The target is the tRNA nuclease CdiA C-terminal domain-containing protein from Bacillota, possibly a single domain of it.

Target sequence: MLKTDPDTAFFWSGRTNGIGGADRAAEIAKTKGGVTLESTIFDKNIKMPEWDFNNPDSIKAWEDASAEYAKQVSGEIRAVVGKELREGNIWENVELPRLKQNPNVSKITIIDQETGIEKIIFER

Starting antibody Fv, numbered sequentially along each chain: VH: EVQLVESGGGLVQPGGSLRLSCAASGFSVSDYAIHWVRQAPGKGLEWVARISVSRGTTRYADSVKGRFTISADTSKNTAYLQMNSLRAEDTAVYYCAKALGIFIPGVMGVWGQGTLVTVSS VL: DIQMTQSPSSLSASVGDRVTITCRASQDISRVEINHLAWYQQKPGKAPKLLIYWNINLESGVPSRFSGSGSGTDFTLTISSLQPEDFATYYCQQHYSFPLTFGQGTKVEIK

Backbone model:
């Protein structure tokens, strides 16, 4: 169960200068009283395999968790996005579609990974 | 109002070259992917190329790789399709289209009205 | 490359009829149950217009009589009560991977 409090959920995608956004998203979430998928998994004692880009079962487990997270969040959603986005990334292909279909999501805001500048991309 | 206006179509001989323009207004080509899609007379739609200025990437259909080049001039808010080594089968109406969203680059949300390219002797 | 095959090539129907158009992808175009399929409408002499994306999401301004269904490789566009303005050719398009590909089109004629 990956349910979050309203307005607290953060997502992340992409890299800037080769550095992924997971730590930056966790940092920003912490300062705003929010959570990420990773902190939600940790706080709820959910068992996950270690990420392994060579292991299809590991990839599937993390993609399934990301999809469920997007279904369970509510209110304003924030995503920390880097400049270097791969074509098959989970954000565009799994999470964003589910967020836009989630009736409990009222707004989606993008936060630039490097500058912190915010941009609203969806508002119900 | 979001608009795209294609220009530069015309009659050209096989082996010739032509450059199409796609002038955008109401959004920035630096933010949204721009596609070219063509339609031969009486036929269906064929995706040709995409540019994403923000991601620094271009993509092409196999039928045009090596002959066509998609580009953009952000100062003019305009995308281009440079078509070289033209063939009769390139005869079509060429549409440009804006991606539906910044993170929905493969869906064509707004289309121009098209420009006709005819390749014949 | 992913081939998209539509059926039928054309159909005739009366105002008020329920119309269905099918689209089959040569491979699964879903990512964790999100189907990367769009539908477009094109009227004679006009550019295409987006109707549906991610299989089930209606574009703004598109009447609710249009809906998408199906999953994986098999998809259907439904017009629940055909109107005179729905006379057009309909295209499906996968947006799962490049190159982007369209179905060959289905022409809907109104009697």

All structures and binding effects here are model predictions, not experimental findings.

The first mutant combines heavy-chain G101E with light-chain V32H and ranks better than the starting design. In CDR-H3, glutamate forms a salt bridge with target K100 where glycine had no steady contact. In CDR-L1, histidine keeps valine's contacts with target E63, A67 and V94 and its backbone hydrogen bond to R98, and also reaches D64. Heavy-chain S54 gains contact with target L85, while heavy-chain F103 loses some hydrophobic partners. Either mutation could account for the gain, and both enter the baseline.

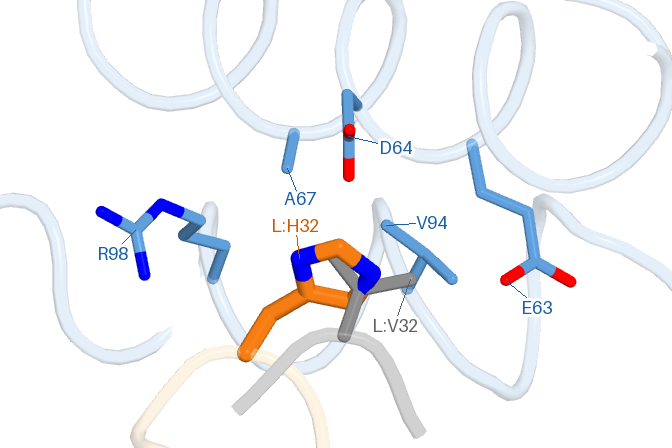
Light-chain V32H beside target E63, D64, A67, V94 and R98, with the old side chain gray, the new one orange and target residues blue. Only one of the repeated predictions is pictured each time, with dashes for its possible hydrogen bonds; a bond that most other predictions lack is treated as absent in the text.

With heavy-chain E101Y and light-chain H36S, computed binding goes down sharply. Tyrosine trades the salt bridge to target K100 for a hydrogen bond, and the small serine loses histidine's faint contact with target N93. Both changes plausibly cost something, but their shares cannot be separated. The baseline stays.

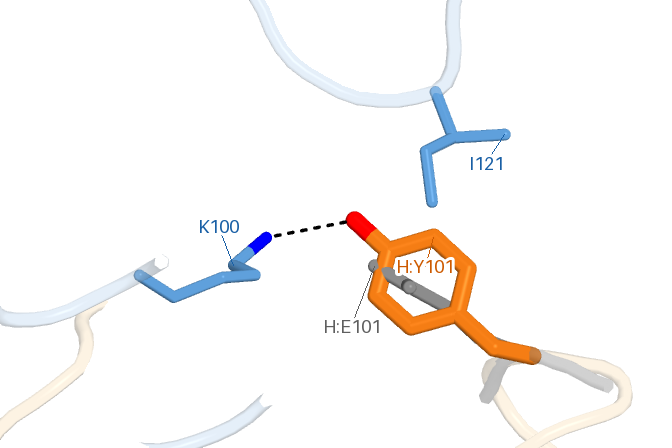
Heavy-chain E101Y with target K100 and I121.

Heavy-chain S54F and R55F, both in CDR-H2, give a mutant that is inferior by the score. Both rings contact target K83, and the second still touches L85. However, serine's backbone hydrogen bond to target L85 and arginine's salt bridge to E92 disappear, as do the bonds from heavy-chain R50 and T57 to target E87. A new salt bridge between heavy-chain D31 and target K119 apparently cannot compensate, and the pair is dropped.

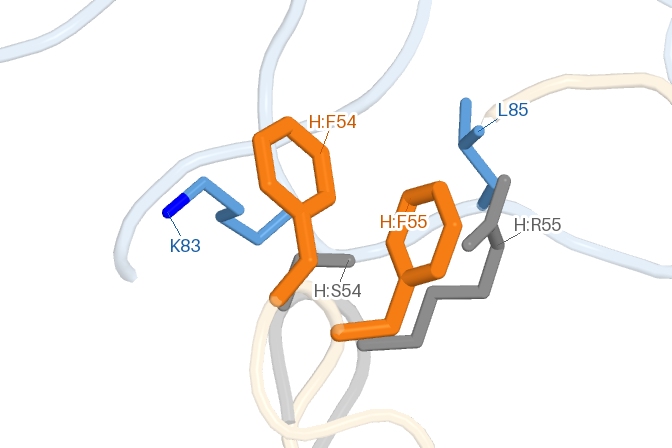
Heavy-chain S54F and R55F near target K83 and L85, with the old binder laid onto the new pose.

Light-chain N57L ranks worse than the baseline. This CDR-L2 asparagine hydrogen-bonds to target Q101, whereas leucine can only rest against K100 and Q101. Light-chain W54 also loses its backbone hydrogen bond to target Q101. This end of the target helix seems to favor a polar partner, so asparagine stays.

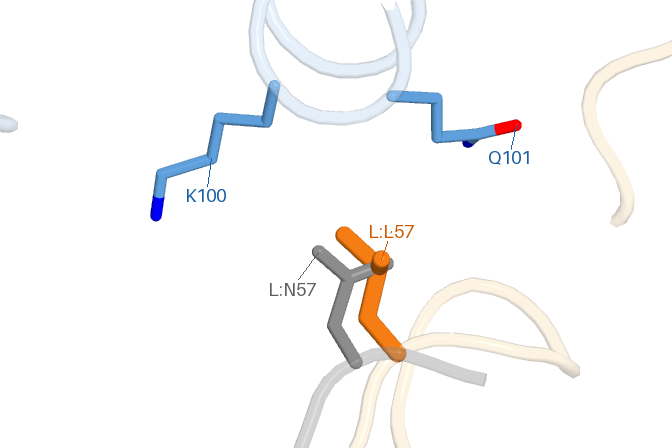
Light-chain N57L with target K100 and Q101.

Computed binding goes up with light-chain H36F. The CDR-L1 histidine only grazes target N93, while phenylalanine lies against both N93 and P97. Proline offers a nonpolar surface well suited to an aromatic ring, which probably explains the gain. The mutation joins the baseline.

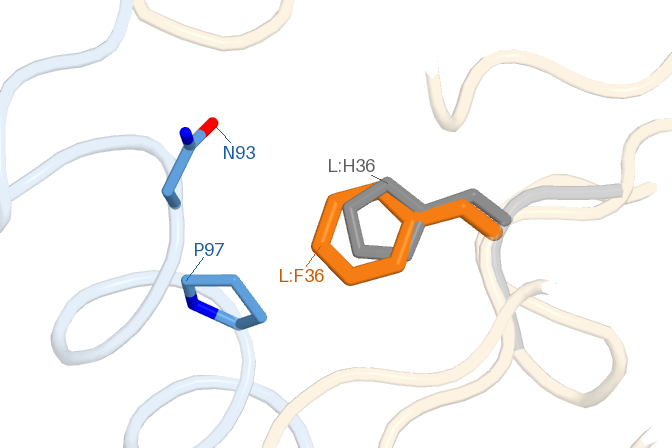
Light-chain H36F with target N93 and P97.

The light-chain I34W mutant ranks far worse. Isoleucine in CDR-L1 sits against target P97, R98 and Q101, and with tryptophan the model cannot place the antibody reliably. The large ring may be too bulky for this spot along the helix. Isoleucine is retained.

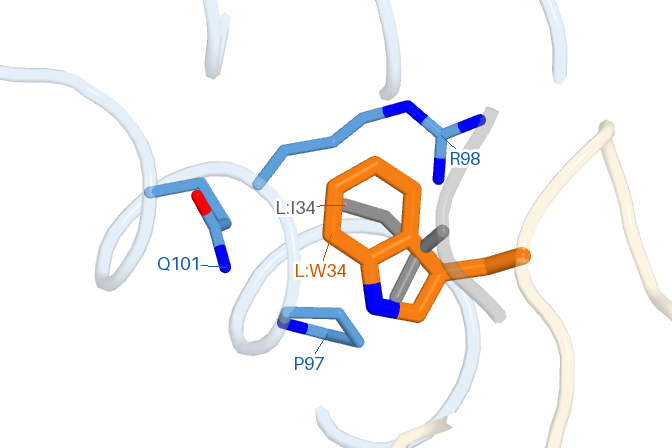
Light-chain I34W with target P97, R98 and Q101.

Pairing heavy-chain R55Y with heavy-chain F103L sends computed binding steeply down. In the baseline, the arginine contacts target L85 and E87 and forms a salt bridge with E92, while the CDR-H3 phenylalanine nestles among target V81, L85, W91 and E92. The mutant has no dependable binding geometry. Lost charge, reduced hydrophobic bulk or both could be responsible, and neither mutation is kept.

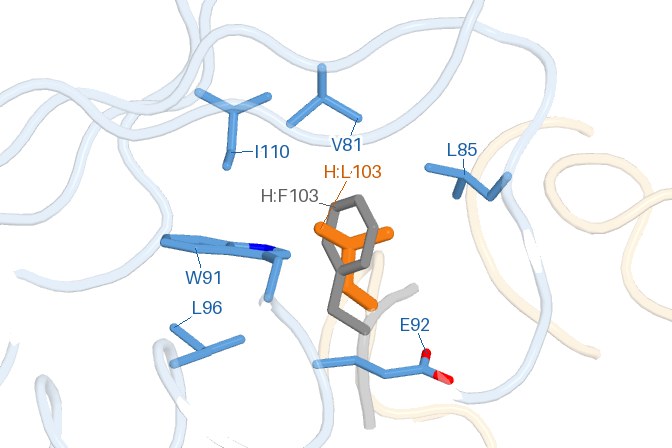
Heavy-chain F103L with target V81, L85, W91, E92, L96 and I110.

Light-chain Y53L, a framework mutation, leaves the ranking about the same. Tyrosine's hydrogen bond to target K100 is lost, leucine makes no steady contact, and the salt bridge from heavy-chain E101 to that lysine also goes. These bonds may therefore contribute little, which cautions against crediting the first mutant's gain to the salt bridge alone. The baseline keeps tyrosine.

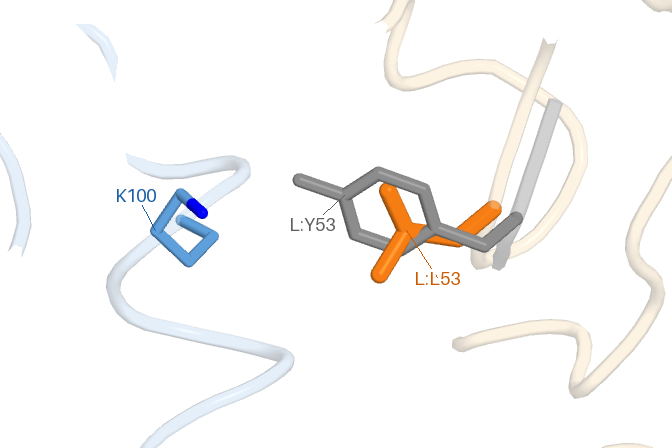
Light-chain Y53L with target K100.

The mutant carrying heavy-chain F103V and light-chain R31H is far inferior by the score. It shrinks the side chain facing the target's hydrophobic patch around V81, L85 and W91, and replaces the CDR-L1 arginine that lies against target N93. The predicted complex is too uncertain to show new contacts or to apportion blame. Both mutations are discarded.

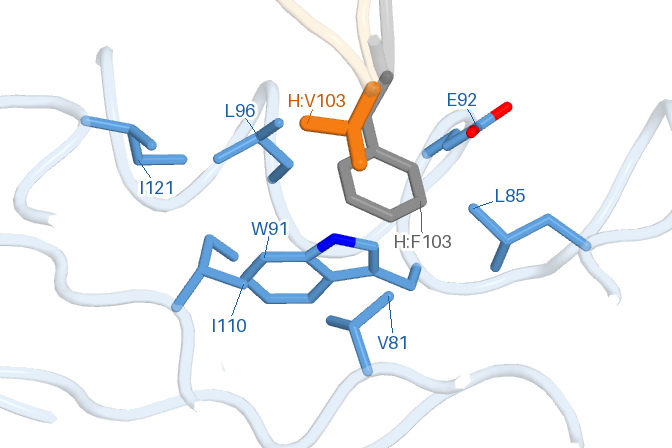
Heavy-chain F103V with target V81, L85, W91, E92, L96, I110 and I121.

Computed binding is essentially unchanged by heavy-chain R59F. This CDR-H2 arginine forms a salt bridge with target E87 in the starting design but only brushes it in the baseline, so there is probably little to lose. Phenylalanine makes fuller contact with that glutamate without evident benefit and is not adopted.

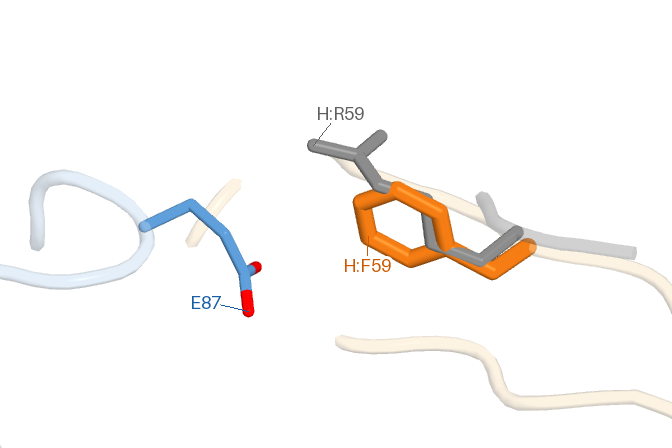
Heavy-chain R59F with target E87.

Light-chain R31N ranks worse. Arginine lies against target N93, whereas the shorter asparagine makes only glancing contacts with E63, N93 and V94. Neighboring light-chain H32 exchanges its packing against target D64 for a hydrogen bond. Arginine's reach, and perhaps its charge near this acidic stretch, appears useful, and it stays.

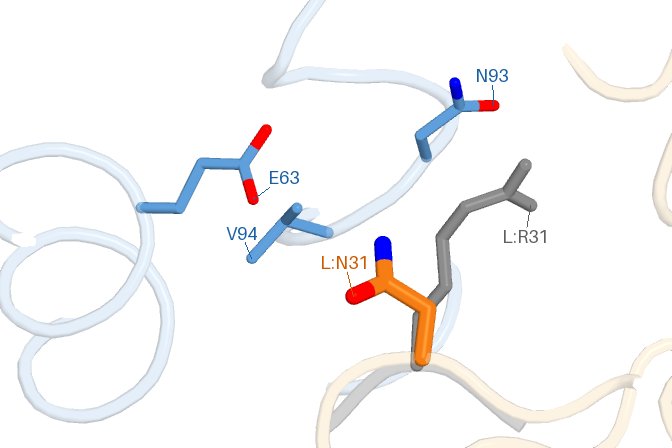
Light-chain R31N with target E63, N93 and V94.

Light-chain H32K together with light-chain I56T lowers computed binding greatly. Lysine gains a salt bridge with target D64, but loses histidine's contact with A67 and brings a positive charge close to target K60. In CDR-L2, threonine keeps only a trace of isoleucine's contact with target Q101. Heavy-chain S54 also loses its hold on target L85. Repulsion and looser packing may outweigh the new salt bridge, though neither mutation is isolated. The baseline stands.

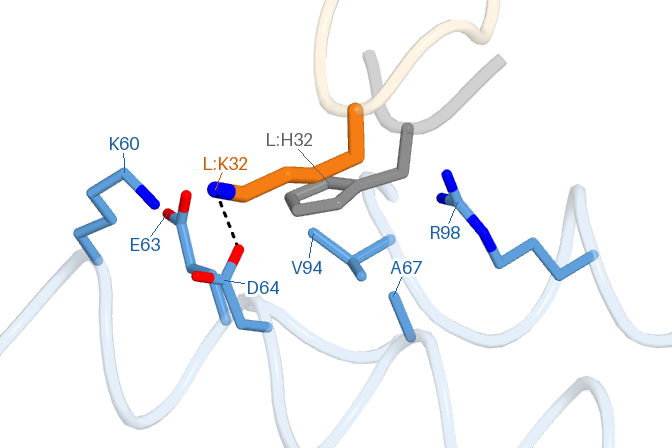
Light-chain H32K with target K60, E63, D64, A67, V94 and R98.

By the score, heavy-chain R55G is far inferior. Glycine has no side chain to contact target L85 and E87 or pair with E92, and the model finds no convincing placement for the antibody. This single mutation suggests that the arginine is an anchor, although added loop flexibility could also contribute. Arginine remains.

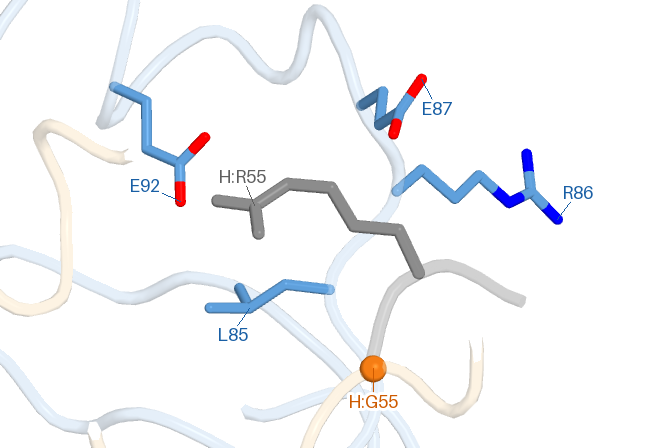
Heavy-chain R55G with target L85, R86, E87 and E92.

Computed binding goes down with light-chain F98L in CDR-L3. Both side chains merely skim target E87, so direct contacts do not explain the result. Elsewhere, heavy-chain S54 loses its contacts with target L85 and heavy-chain R55 its contact with E87, while heavy-chain F103 and light-chain R31 gain others. Phenylalanine may help position the neighboring loops, and it is kept.

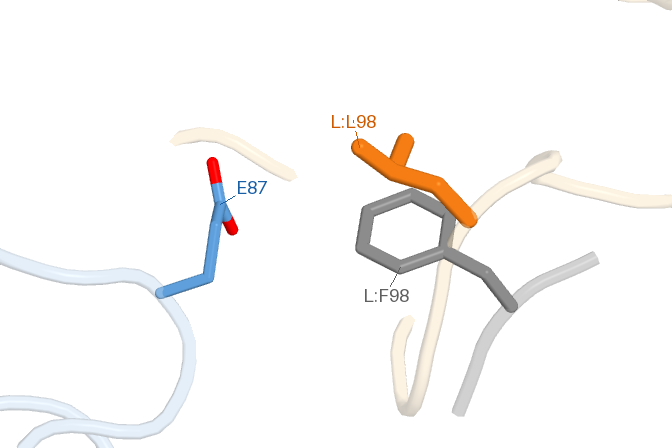
Light-chain F98L with target E87.

On its own, heavy-chain R55F ranks far worse than the baseline. The ring touches target L85, R86, E87 and E92 but cannot form arginine's salt bridge, and heavy-chain S54 loses its backbone hydrogen bond to target L85. Broad contact seems a poor substitute for a positive charge beside these glutamates. The mutation is not carried forward.

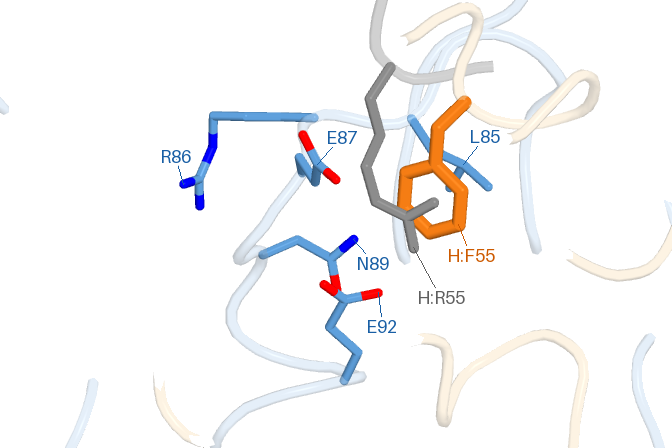
Heavy-chain R55F with target L85, R86, E87, N89 and E92.

Combining heavy-chain R55W with light-chain H32K makes computed binding fall a long way. Tryptophan removes the charge that pairs with target E92, and lysine replaces the ring lying against target E63, D64, A67 and V94. No reliable complex emerges. The result fits the other losses of this arginine, but lysine may share the blame. The baseline is unchanged.

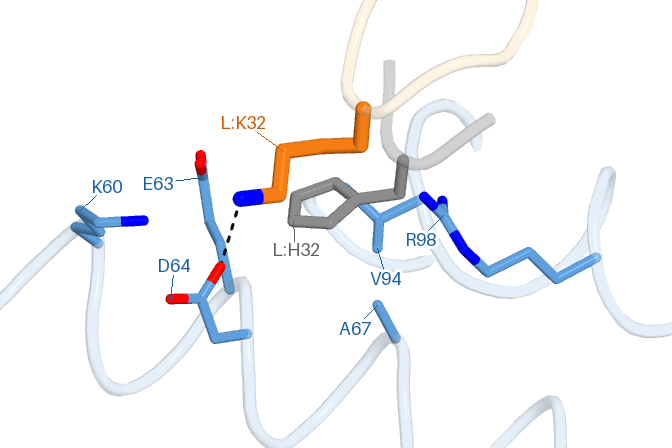
Light-chain H32K with target K60, E63, D64, A67, V94 and R98.

Heavy-chain F103G yields a mutant that ranks far worse. It removes the ring that contacts target V81, L85, W91 and E92, and the antibody's placement becomes uncertain. With no accompanying mutation, this is the clearest sign that the position matters, probably because it covers the hydrophobic patch. Phenylalanine stays.

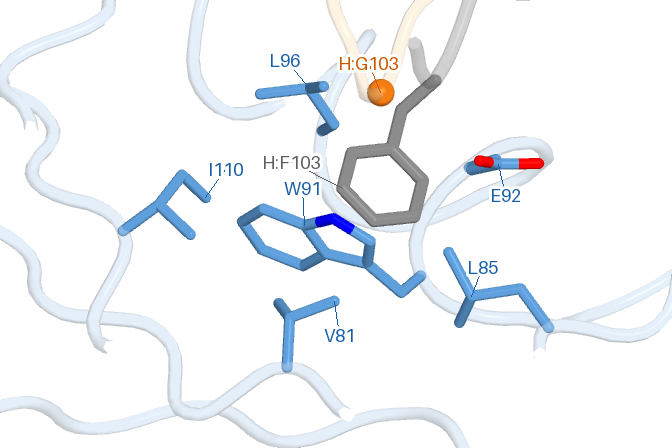
Heavy-chain F103G with target V81, L85, W91, E92, L96 and I110.

The best design overall carries heavy-chain G101E and light-chain V32H and H36F. It ranks far better than the starting design, and its predicted interface is moderately confident.

Final sequence: VH: EVQLVESGGGLVQPGGSLRLSCAASGFSVSDYAIHWVRQAPGKGLEWVARISVSRGTTRYADSVKGRFTISADTSKNTAYLQMNSLRAEDTAVYYCAKALEIFIPGVMGVWGQGTLVTVSS VL: DIQMTQSPSSLSASVGDRVTITCRASQDISRHEINFLAWYQQKPGKAPKLLIYWNINLESGVPSRFSGSGSGTDFTLTISSLQPEDFATYYCQQHYSFPLTFGQGTKVEIK

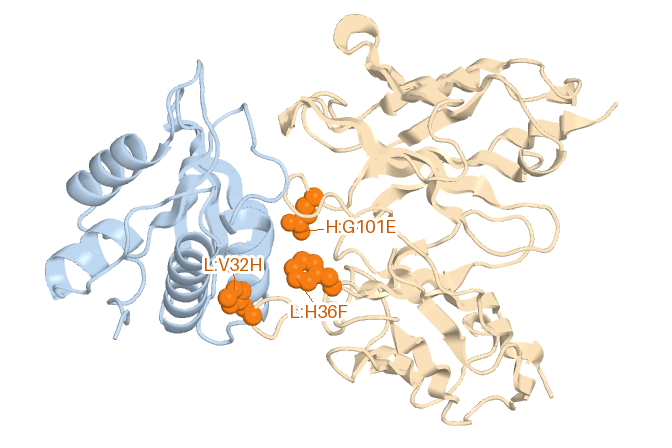
The whole final complex, with the target pale blue, the binder pale orange and side chains that differ from the start as orange spheres.

For this target, the predictions favor two heavy-chain anchors: a large hydrophobic ring, F103, against target V81, L85 and W91, and a long positive side chain, R55, paired with target E92. Every mutant that replaces either ranks worse. Around them, heavy-chain R50, S54 and T57 make polar bonds to the target loop bearing L85 and E87.

Along the target helix from N93 to Q101, the predictions favor light-chain residues of matching size and chemistry: long R31 against target N93, aromatic F36 over N93 and P97, compact hydrophobic I34 beside P97 and R98, and hydrogen-bonding N57 at Q101. Light-chain E33 and W54 also contact this helix but are untested. Light-chain H32 near target D64 and heavy-chain E101 near target K100 are favored as a pair, and light-chain F98 seems to help indirectly. Heavy-chain R59 and light-chain Y53 each tolerate the one replacement tried.

The predictions argue against shrinking heavy-chain F103, trading polar bonds for hydrophobic contact at heavy-chain R55 or light-chain N57, and putting tryptophan at light-chain position 34. Lysine at light-chain position 32, close to target K60, also looks unfavorable, though it appears only alongside other mutations.